# Fitting a nanobody to a DUF4468 protein

The starting design is a nanobody set against a DUF4468 domain-containing protein from Flavobacteriales, which it meets with all three CDR loops and part of its framework. All structures and binding effects here come from computation, not experiment.

Target: MQFSLKFLFFFLFAIVKSQNIDSLANIPSELKESEIRIYKDRGITNSGFVFRIYKEDKIWKAELIQWFLPKEISRDEFEWIKPKQTLLKSEKSLEEIFANFEARNIKFLPKEETFKYKKSKKKVEYDEDEKAFLMTTLLMTVVDGTGYSVKYQSGKQQNEFNYNNPESYLKEYPNINELNDFVDILKYIRKEFNIEF

Starting nanobody: QVQLVESGGGLVQAGASLRLSCAASGSFDGIFILGVGWYRQAPGKQRELVAAINEQNDNTNYADSVKGRFTISRDRAKNMVYLQMNSLKPEDTAVYYCNFKIFSNGRFYSSWGQGTQVTVSS

Predicted starting complex, target first:
């Protein structure tokens, strides 16, 4: 039996701009000693969102920020669009909510490439041209979906990762633990703060 | 920071062509490039836009005086910006500057090269 891998690739058209988003959102580039940032980008749109929960001067805060791409106002001249900031409140203390993000594994979730192999289906078929049984690997691709970037800091502990279309992939591959953990975090945000995120 | 180096200038006769090149190098960390382009400055005059590309949508802008004669292009893989200048006129004589419009740390700023001289004799 001979193994041959055939890949069917579709290009992702989403652009991830997380490194520059902090300036557009008017937030510091460095995280606070205790902070989680979750950046949501809907592909080719002119705006996106940042969710923040952090401690500043002994006070916990949570916010949702809508940022905008700069507007071209004349030939090769640009204007920054002021982001829309919403302070978030919950019936629970924000310190408890931060701990609940940690309990949902945000501290240790890996980079997407470490489990990318779980986003495939393998099939063994007889190939008439090769006169042999070959293993084929099929990859799912999502176009114009939603990307998330995460930055986490608590004291000296840090984490950073990016997951593209996590809910779409989890629907197709429900046993990927990393996606279950991350989607659980998204559901927690939506429920605790009563927001669409 | 981003450094820009222009090349391809020189002395030519009216009606000739030149191709300017701009090589971008250095650190691109933490910056958002909004526009890339060419500006020019003749002696005693203000620096003016010649051609630019909006990096968000690839739309091009040209000064009216160069439309149909000049073409801007971009090679993102090589970090190069080009200006093809055809049907050159004496009034095109200037120092030509490569420019990147950058947004970083809540501020707009430009990165400029040192310029390349283009001289068109009648």

Numbering is sequential along each chain, not by an antibody scheme. The binder's Phe32, Leu34, Phe103 and Phe108 cover a nonpolar surface formed by target Leu24, Leu69, Pro70, Phe78 and Trp80. Nearby, binder Asn54 and Asn61 hydrogen-bond to target Glu72, while binder Asp64 and Lys101 form salt bridges with target Arg75 and Asp76, respectively.

Each variant changes the binder and is compared with the working design, the best so far.

## 1. Q56R/N105V

Gln56 in CDR2 grazes target Leu69, Pro70 and Phe78, and Asn105 in CDR3 brushes target Ser23. What do arginine and valine bring?

Result: The variant outperforms the start in silico and becomes the working design. Arg56 packs against target Leu69, and the Val105 backbone hydrogen-bonds to target Asn20. Firmer contact at either site may contribute.

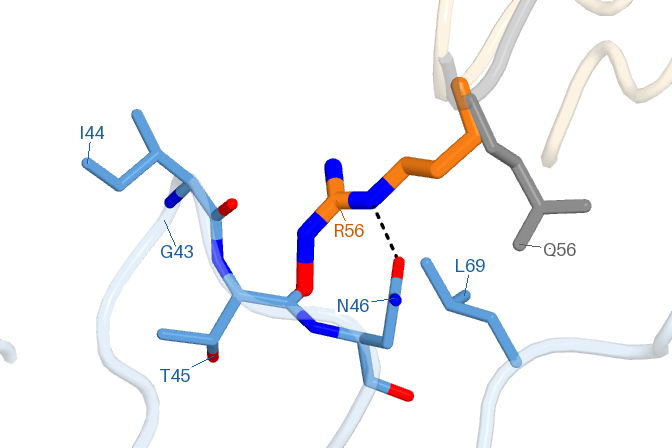
Q56R near target Gly43, Ile44 and Leu69, with the old side chain gray, the new one orange and target residues blue. Throughout, dashed lines are the polar contacts of just the one model drawn; the text follows the consensus of the predictions, so the two can differ.

## 2. N99T/G106Y

In CDR3, Asn99 hardly reaches target Asp76, while the Gly106 backbone hydrogen-bonds to target Ser23. How do threonine and tyrosine fare?

Result: Predicted binding is worse, with no reliable pose. Tyrosine may restrict a backbone that relies on glycine's freedom.

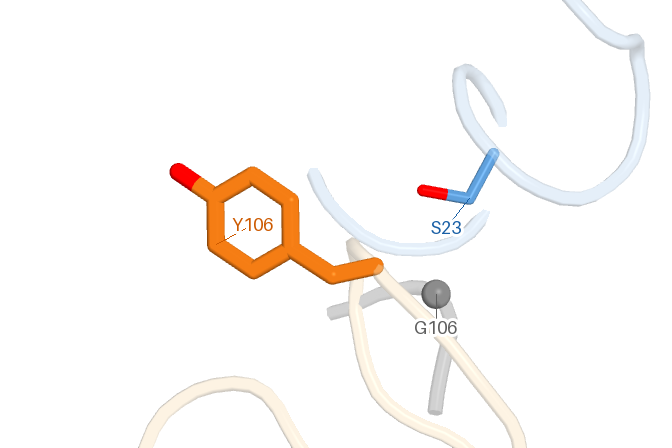
G106Y beside target Ser23.

## 3. F32N/R56G/N61R

Phe32 in CDR1 rests on target Asn20, Leu24 and Leu69. Arg56 also meets that Leu69, and Asn61 contacts target Glu72 and Arg75. What happens when all three change?

Result: The variant underperforms badly in silico, and its placement is uncertain. Lost nonpolar packing could be responsible, as could a positive charge beside target Arg75.

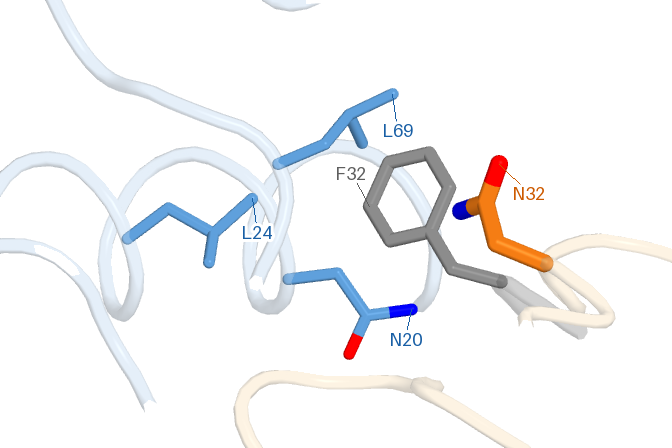
F32N among target Asn20, Leu24 and Leu69.

## 4. D29E/L34I

In CDR1, Asp29 touches target Phe13, and Leu34 lies against target Pro70 and Phe78. Do conservative swaps matter here?

Result: They are expected to hurt greatly, and no dependable pose emerges. Isoleucine branches closer to the backbone and may fit poorly, though Glu29 could share the blame.

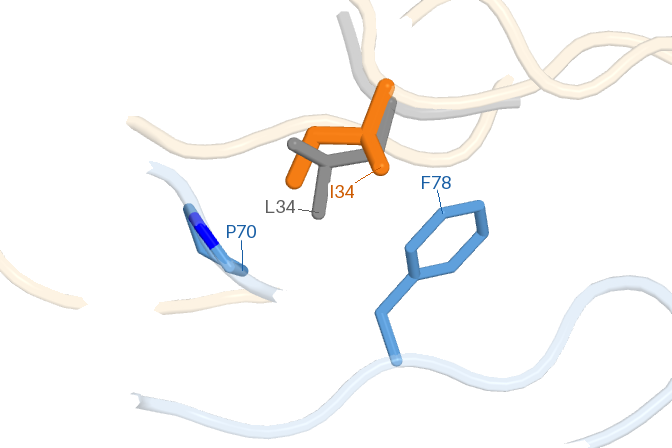
L34I beside target Pro70 and Phe78.

## 5. V36K/R56N/N61W

Val36 skims target Asp76, Arg56 meets target Leu69, and Asn61 hydrogen-bonds to target Glu72. What do lysine, asparagine and tryptophan do?

Result: This variant is predicted to bind worse. Lys36 finds no stable partner, and Asn56 still touches target Leu69. Trp61 packs against target Arg75, but the Glu72 bond goes, as does binder Tyr62's backbone bond to Arg75. These polar losses may explain the decline.

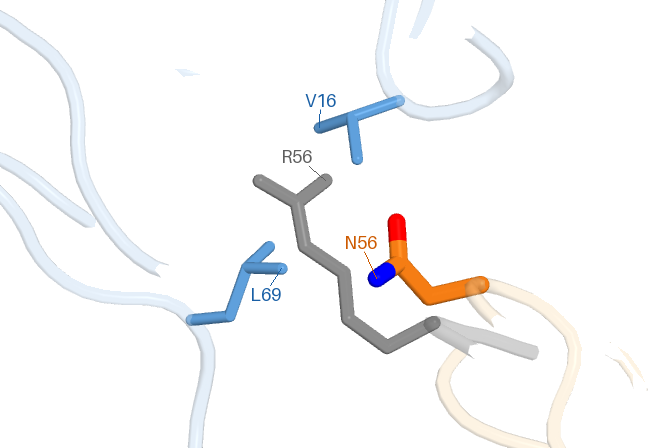
R56N with target Val16 and Leu69.

## 6. G30E/R56Y

The Gly30 backbone hydrogen-bonds to target Asn20, and Arg56 leans on target Leu69. How do glutamate and tyrosine compare?

Result: The pair underperforms in silico. Glu30 bonds to target Ser23 and Ser29, and Tyr56 covers target Leu69, Pro70 and Phe78. However, the binder shifts and its Leu49 and Ala52 leave target Asp76, which may outweigh the gains.

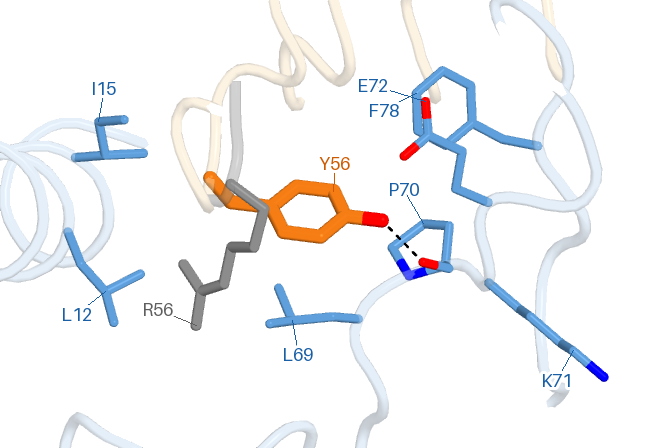
R56Y near target Leu69, Pro70 and Phe78.

## 7. R56S/K101T

Arg56 touches target Leu69, while Lys101 in CDR3 pairs with target Asp76 and packs against Phe78. Can short hydroxyl side chains substitute?

Result: Predicted binding is far worse, with no trustworthy pose. Threonine lacks lysine's charge and reach, making the lost salt bridge a plausible cause.

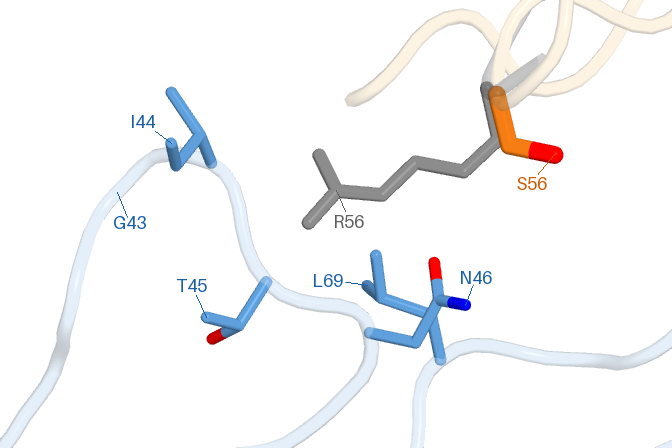
R56S near target Gly43, Ile44 and Leu69.

## 8. G30Q/G35H

Gly30 bonds through its backbone to target Asn20, and Gly35 barely meets target Asp76 and Phe78. What follows from giving both side chains?

Result: The changes are expected to hurt. Gln30 bonds to target Ser29, and His35 to target Glu72, which binder Asn54 releases. The binder again shifts, taking its Leu49 and Ala52 off target Asp76, so added bulk may be displacing it.

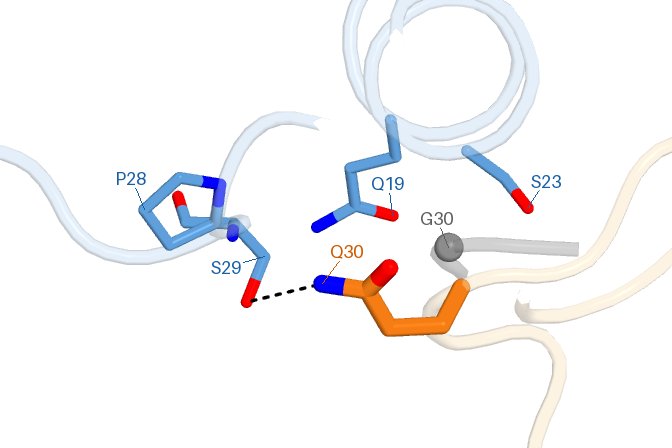
G30Q near target Ser23 and Ser29.

## 9. A52Y/G106Y

Ala52 in CDR2 sits against target Asp76, and the Gly106 backbone bonds to target Ser23. What does tyrosine do at both sites?

Result: The variant falls far short in silico and has no credible pose. Tyr52 may crowd target Asp76, adding to any strain at binder position 106.

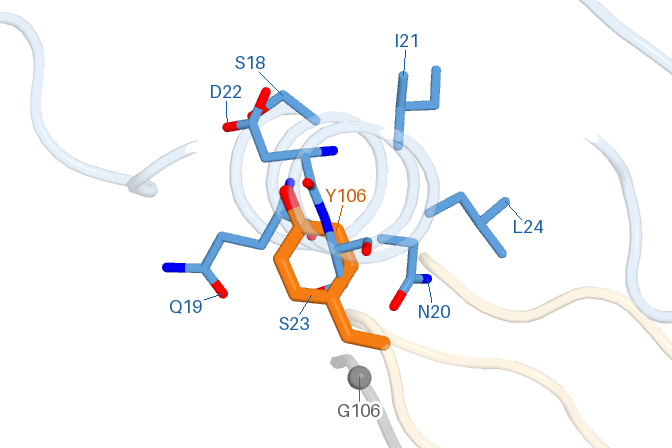
G106Y near target Asn20, Ser23 and Leu24.

## 10. F103L/F108I

Phe103 now touches target Leu24 and Pro70, while Phe108 spans target Pro70, Phe78, Glu79 and Trp80. How do aliphatic replacements fare?

Result: The variant is predicted to bind better and becomes the working design. Leu103 meets target Leu24 and Trp80, and Ile108 meets target Phe78, Glu79 and Trp80. Smaller hydrophobic groups may nest more easily, even though binder Asn61 loses its bond to target Glu72.

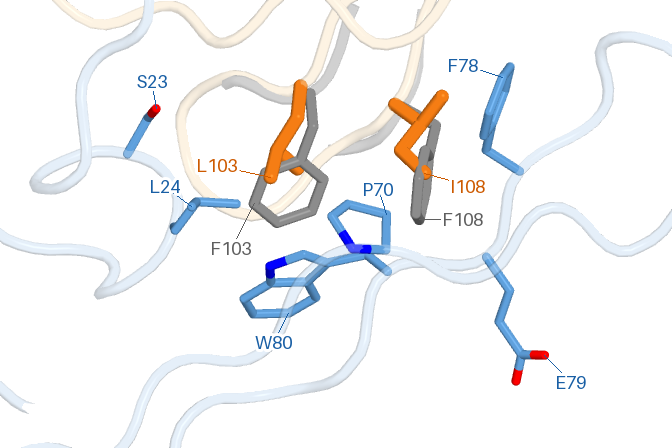
F103L/F108I among target Leu24, Pro70, Phe78 and Trp80.

## 11. G35S/N54R

Gly35 lies at the edge of target Asp76 and Phe78, and Asn54 hydrogen-bonds to target Glu72. What do serine and arginine offer?

Result: The changes are expected to help and are carried forward. Ser35 hydrogen-bonds to target Asp76, Arg54 forms a salt bridge with target Glu72, and both pack against target Phe78. Binder Arg56 also pairs with target Asp41. Donors facing acids probably account for the gain.

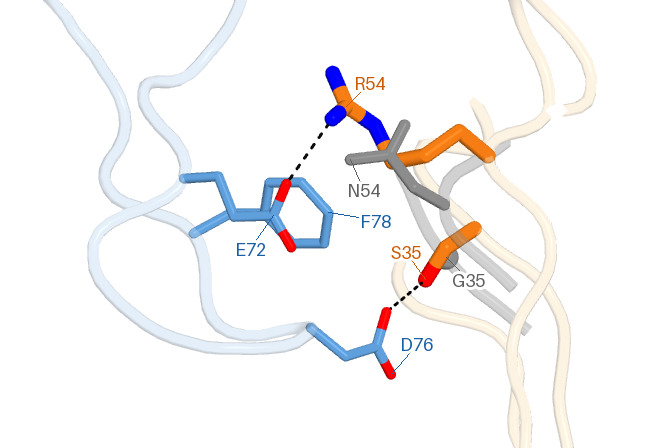
G35S/N54R with target Glu72, Asp76 and Phe78.

## 12. F32W/R54F

Phe32 lies on target Leu24 and Leu69, while Arg54 engages target Glu72 and Phe78. What is the effect of tryptophan and phenylalanine?

Result: Binding is predicted to be much worse, and the pose is unresolved. Phe54 offers target Glu72 no hydrogen bond, and Trp32 may be too large.

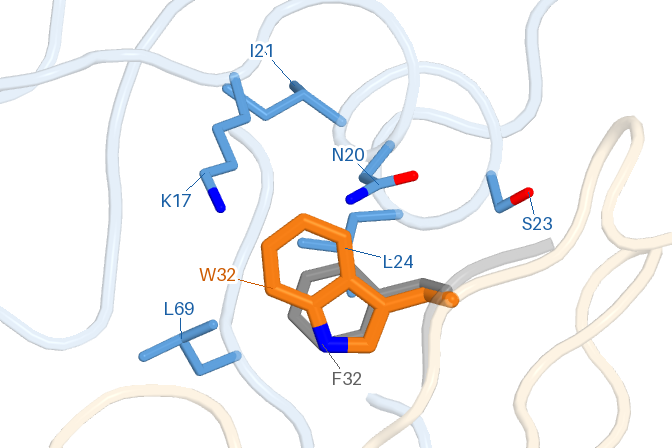
F32W near target Asn20, Leu24 and Leu69.

## 13. D29N/L103S

Asp29 now has no lasting target contact, whereas Leu103 packs against target Leu24 and Trp80. How do asparagine and serine behave?

Result: They underperform heavily in silico, without a reliable pose. Serine probably leaves that hydrophobic patch uncovered.

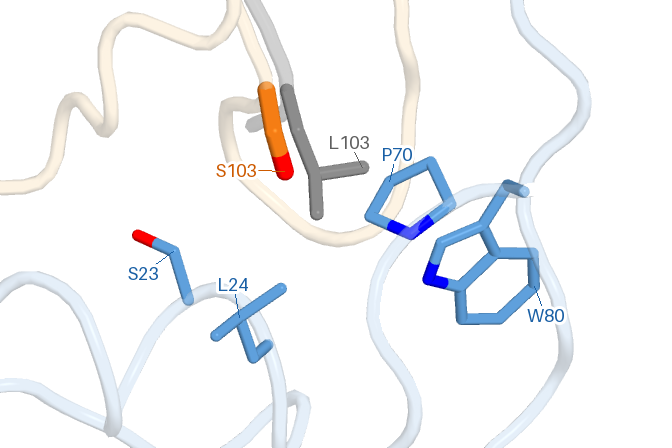
L103S near target Leu24, Pro70 and Trp80.

## 14. F32A/I108F

Phe32 covers target Leu24 and Leu69, and Ile108 now touches target Pro70, Phe78, Glu79 and Trp80. What if one loses a ring and the other regains one?

Result: The exchange is expected to hurt severely, leaving placement uncertain. Earlier designs dock with Phe108, so lost packing at binder position 32 seems the likelier cause.

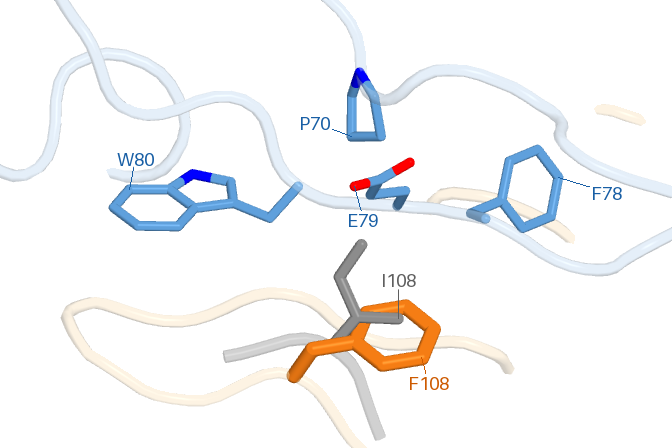
I108F beside target Pro70, Phe78, Glu79 and Trp80.

## 15. F32Y/R54N/Y109Q

Phe32 contacts target Leu24 and Leu69, Arg54 pairs with target Glu72, and Tyr109 has no consistent target partner. How does this combination compare?

Result: It outperforms the working design in silico and replaces it. Tyr32 packs against target Leu24 and Pro70, Asn54 hydrogen-bonds to target Glu72, and Gln109 stays free. Binder Arg56 also loses its salt bridge to target Asp41, so the contacts do not clearly explain the gain.

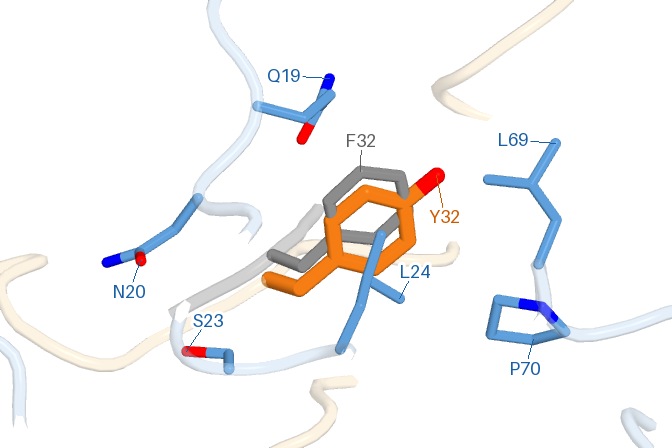
F32Y near target Leu24, Leu69 and Pro70.

## 16. N61Q/V105T

Asn61 bonds to target Glu72 and rests against Arg75, while Val105 brushes target Asn26. What do glutamine and threonine change?

Result: The variant is predicted to bind far worse. The pose moves, Gln61 only grazes target Ile44, and Thr105 makes no steady contact. Binder Asn54 also lets go of target Glu72. Glutamine's extra length may disturb this polar cluster.

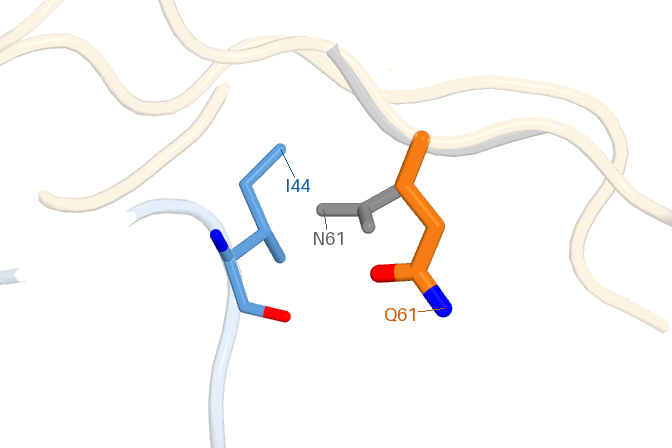
N61Q near target Ile44.

## 17. G106K/R107Y

The Gly106 backbone now bonds to target Asn26, and Arg107 skims target Trp80. How do lysine and tyrosine fare?

Result: The changes are expected to hurt considerably. Lys106 packs against target Asn26 and Trp80 without the backbone bond, and Tyr107 finds no stable contact. Binder Gly30 and Ile31 lose their bonds to target Ser23, suggesting that the loops are unsettled.

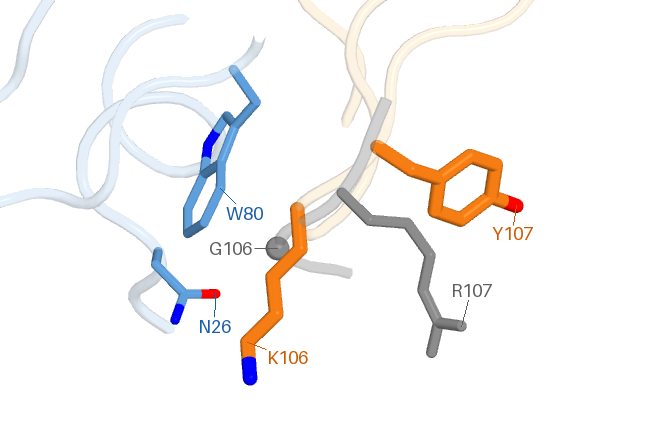
G106K/R107Y beside target Asn26 and Trp80.

## What this target wants

The best design is variant 15, which carries F32Y/G35S/Q56R/F103L/N105V/I108F's counterpart F108I/Y109Q relative to the start. It has a confidently modelled interface and is predicted to bind far better than the starting nanobody.

Final nanobody: QVQLVESGGGLVQAGASLRLSCAASGSFDGIYILSVGWYRQAPGKQRELVAAINERNDNTNYADSVKGRFTISRDRAKNMVYLQMNSLKPEDTAVYYCNFKILSVGRIQSSWGQGTQVTVSS

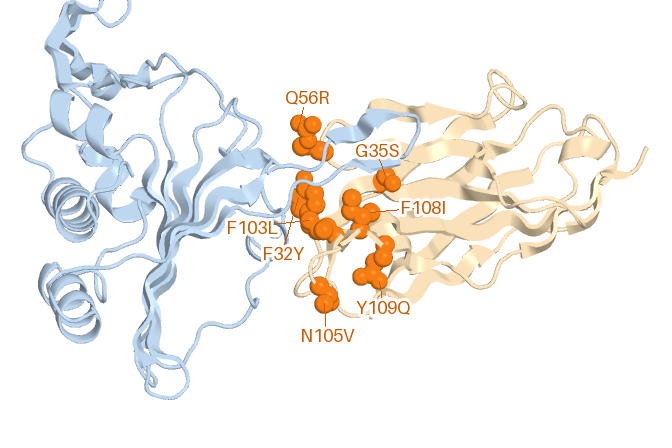
The final complex, with the target pale blue, the binder pale orange and side chains that differ from the start as orange spheres.

Because changes came in groups, individual preferences are inferences. Over target Leu24, Pro70, Phe78 and Trp80, the predictions favor a single aromatic ring at binder position 32, leucine at 34 and 103, and isoleucine at 108. Binder Arg56 adds packing against target Leu69.

At the charged patch, they favor binder Ser35, Tyr39 and Lys101 around target Asp76, with little Ala52 alongside. Target Glu72 suits a donor at binder position 54, asparagine or arginine, together with Asn61. Target Arg75 pairs with binder Asp64.

The predictions also favor keeping binder Gly30 and Gly106, whose backbones bond to target Ser23 and Asn26. They argue against bulk at binder positions 30, 35, 52, 61 and 106, small side chains at 32 or 103, and removing the charge at 101.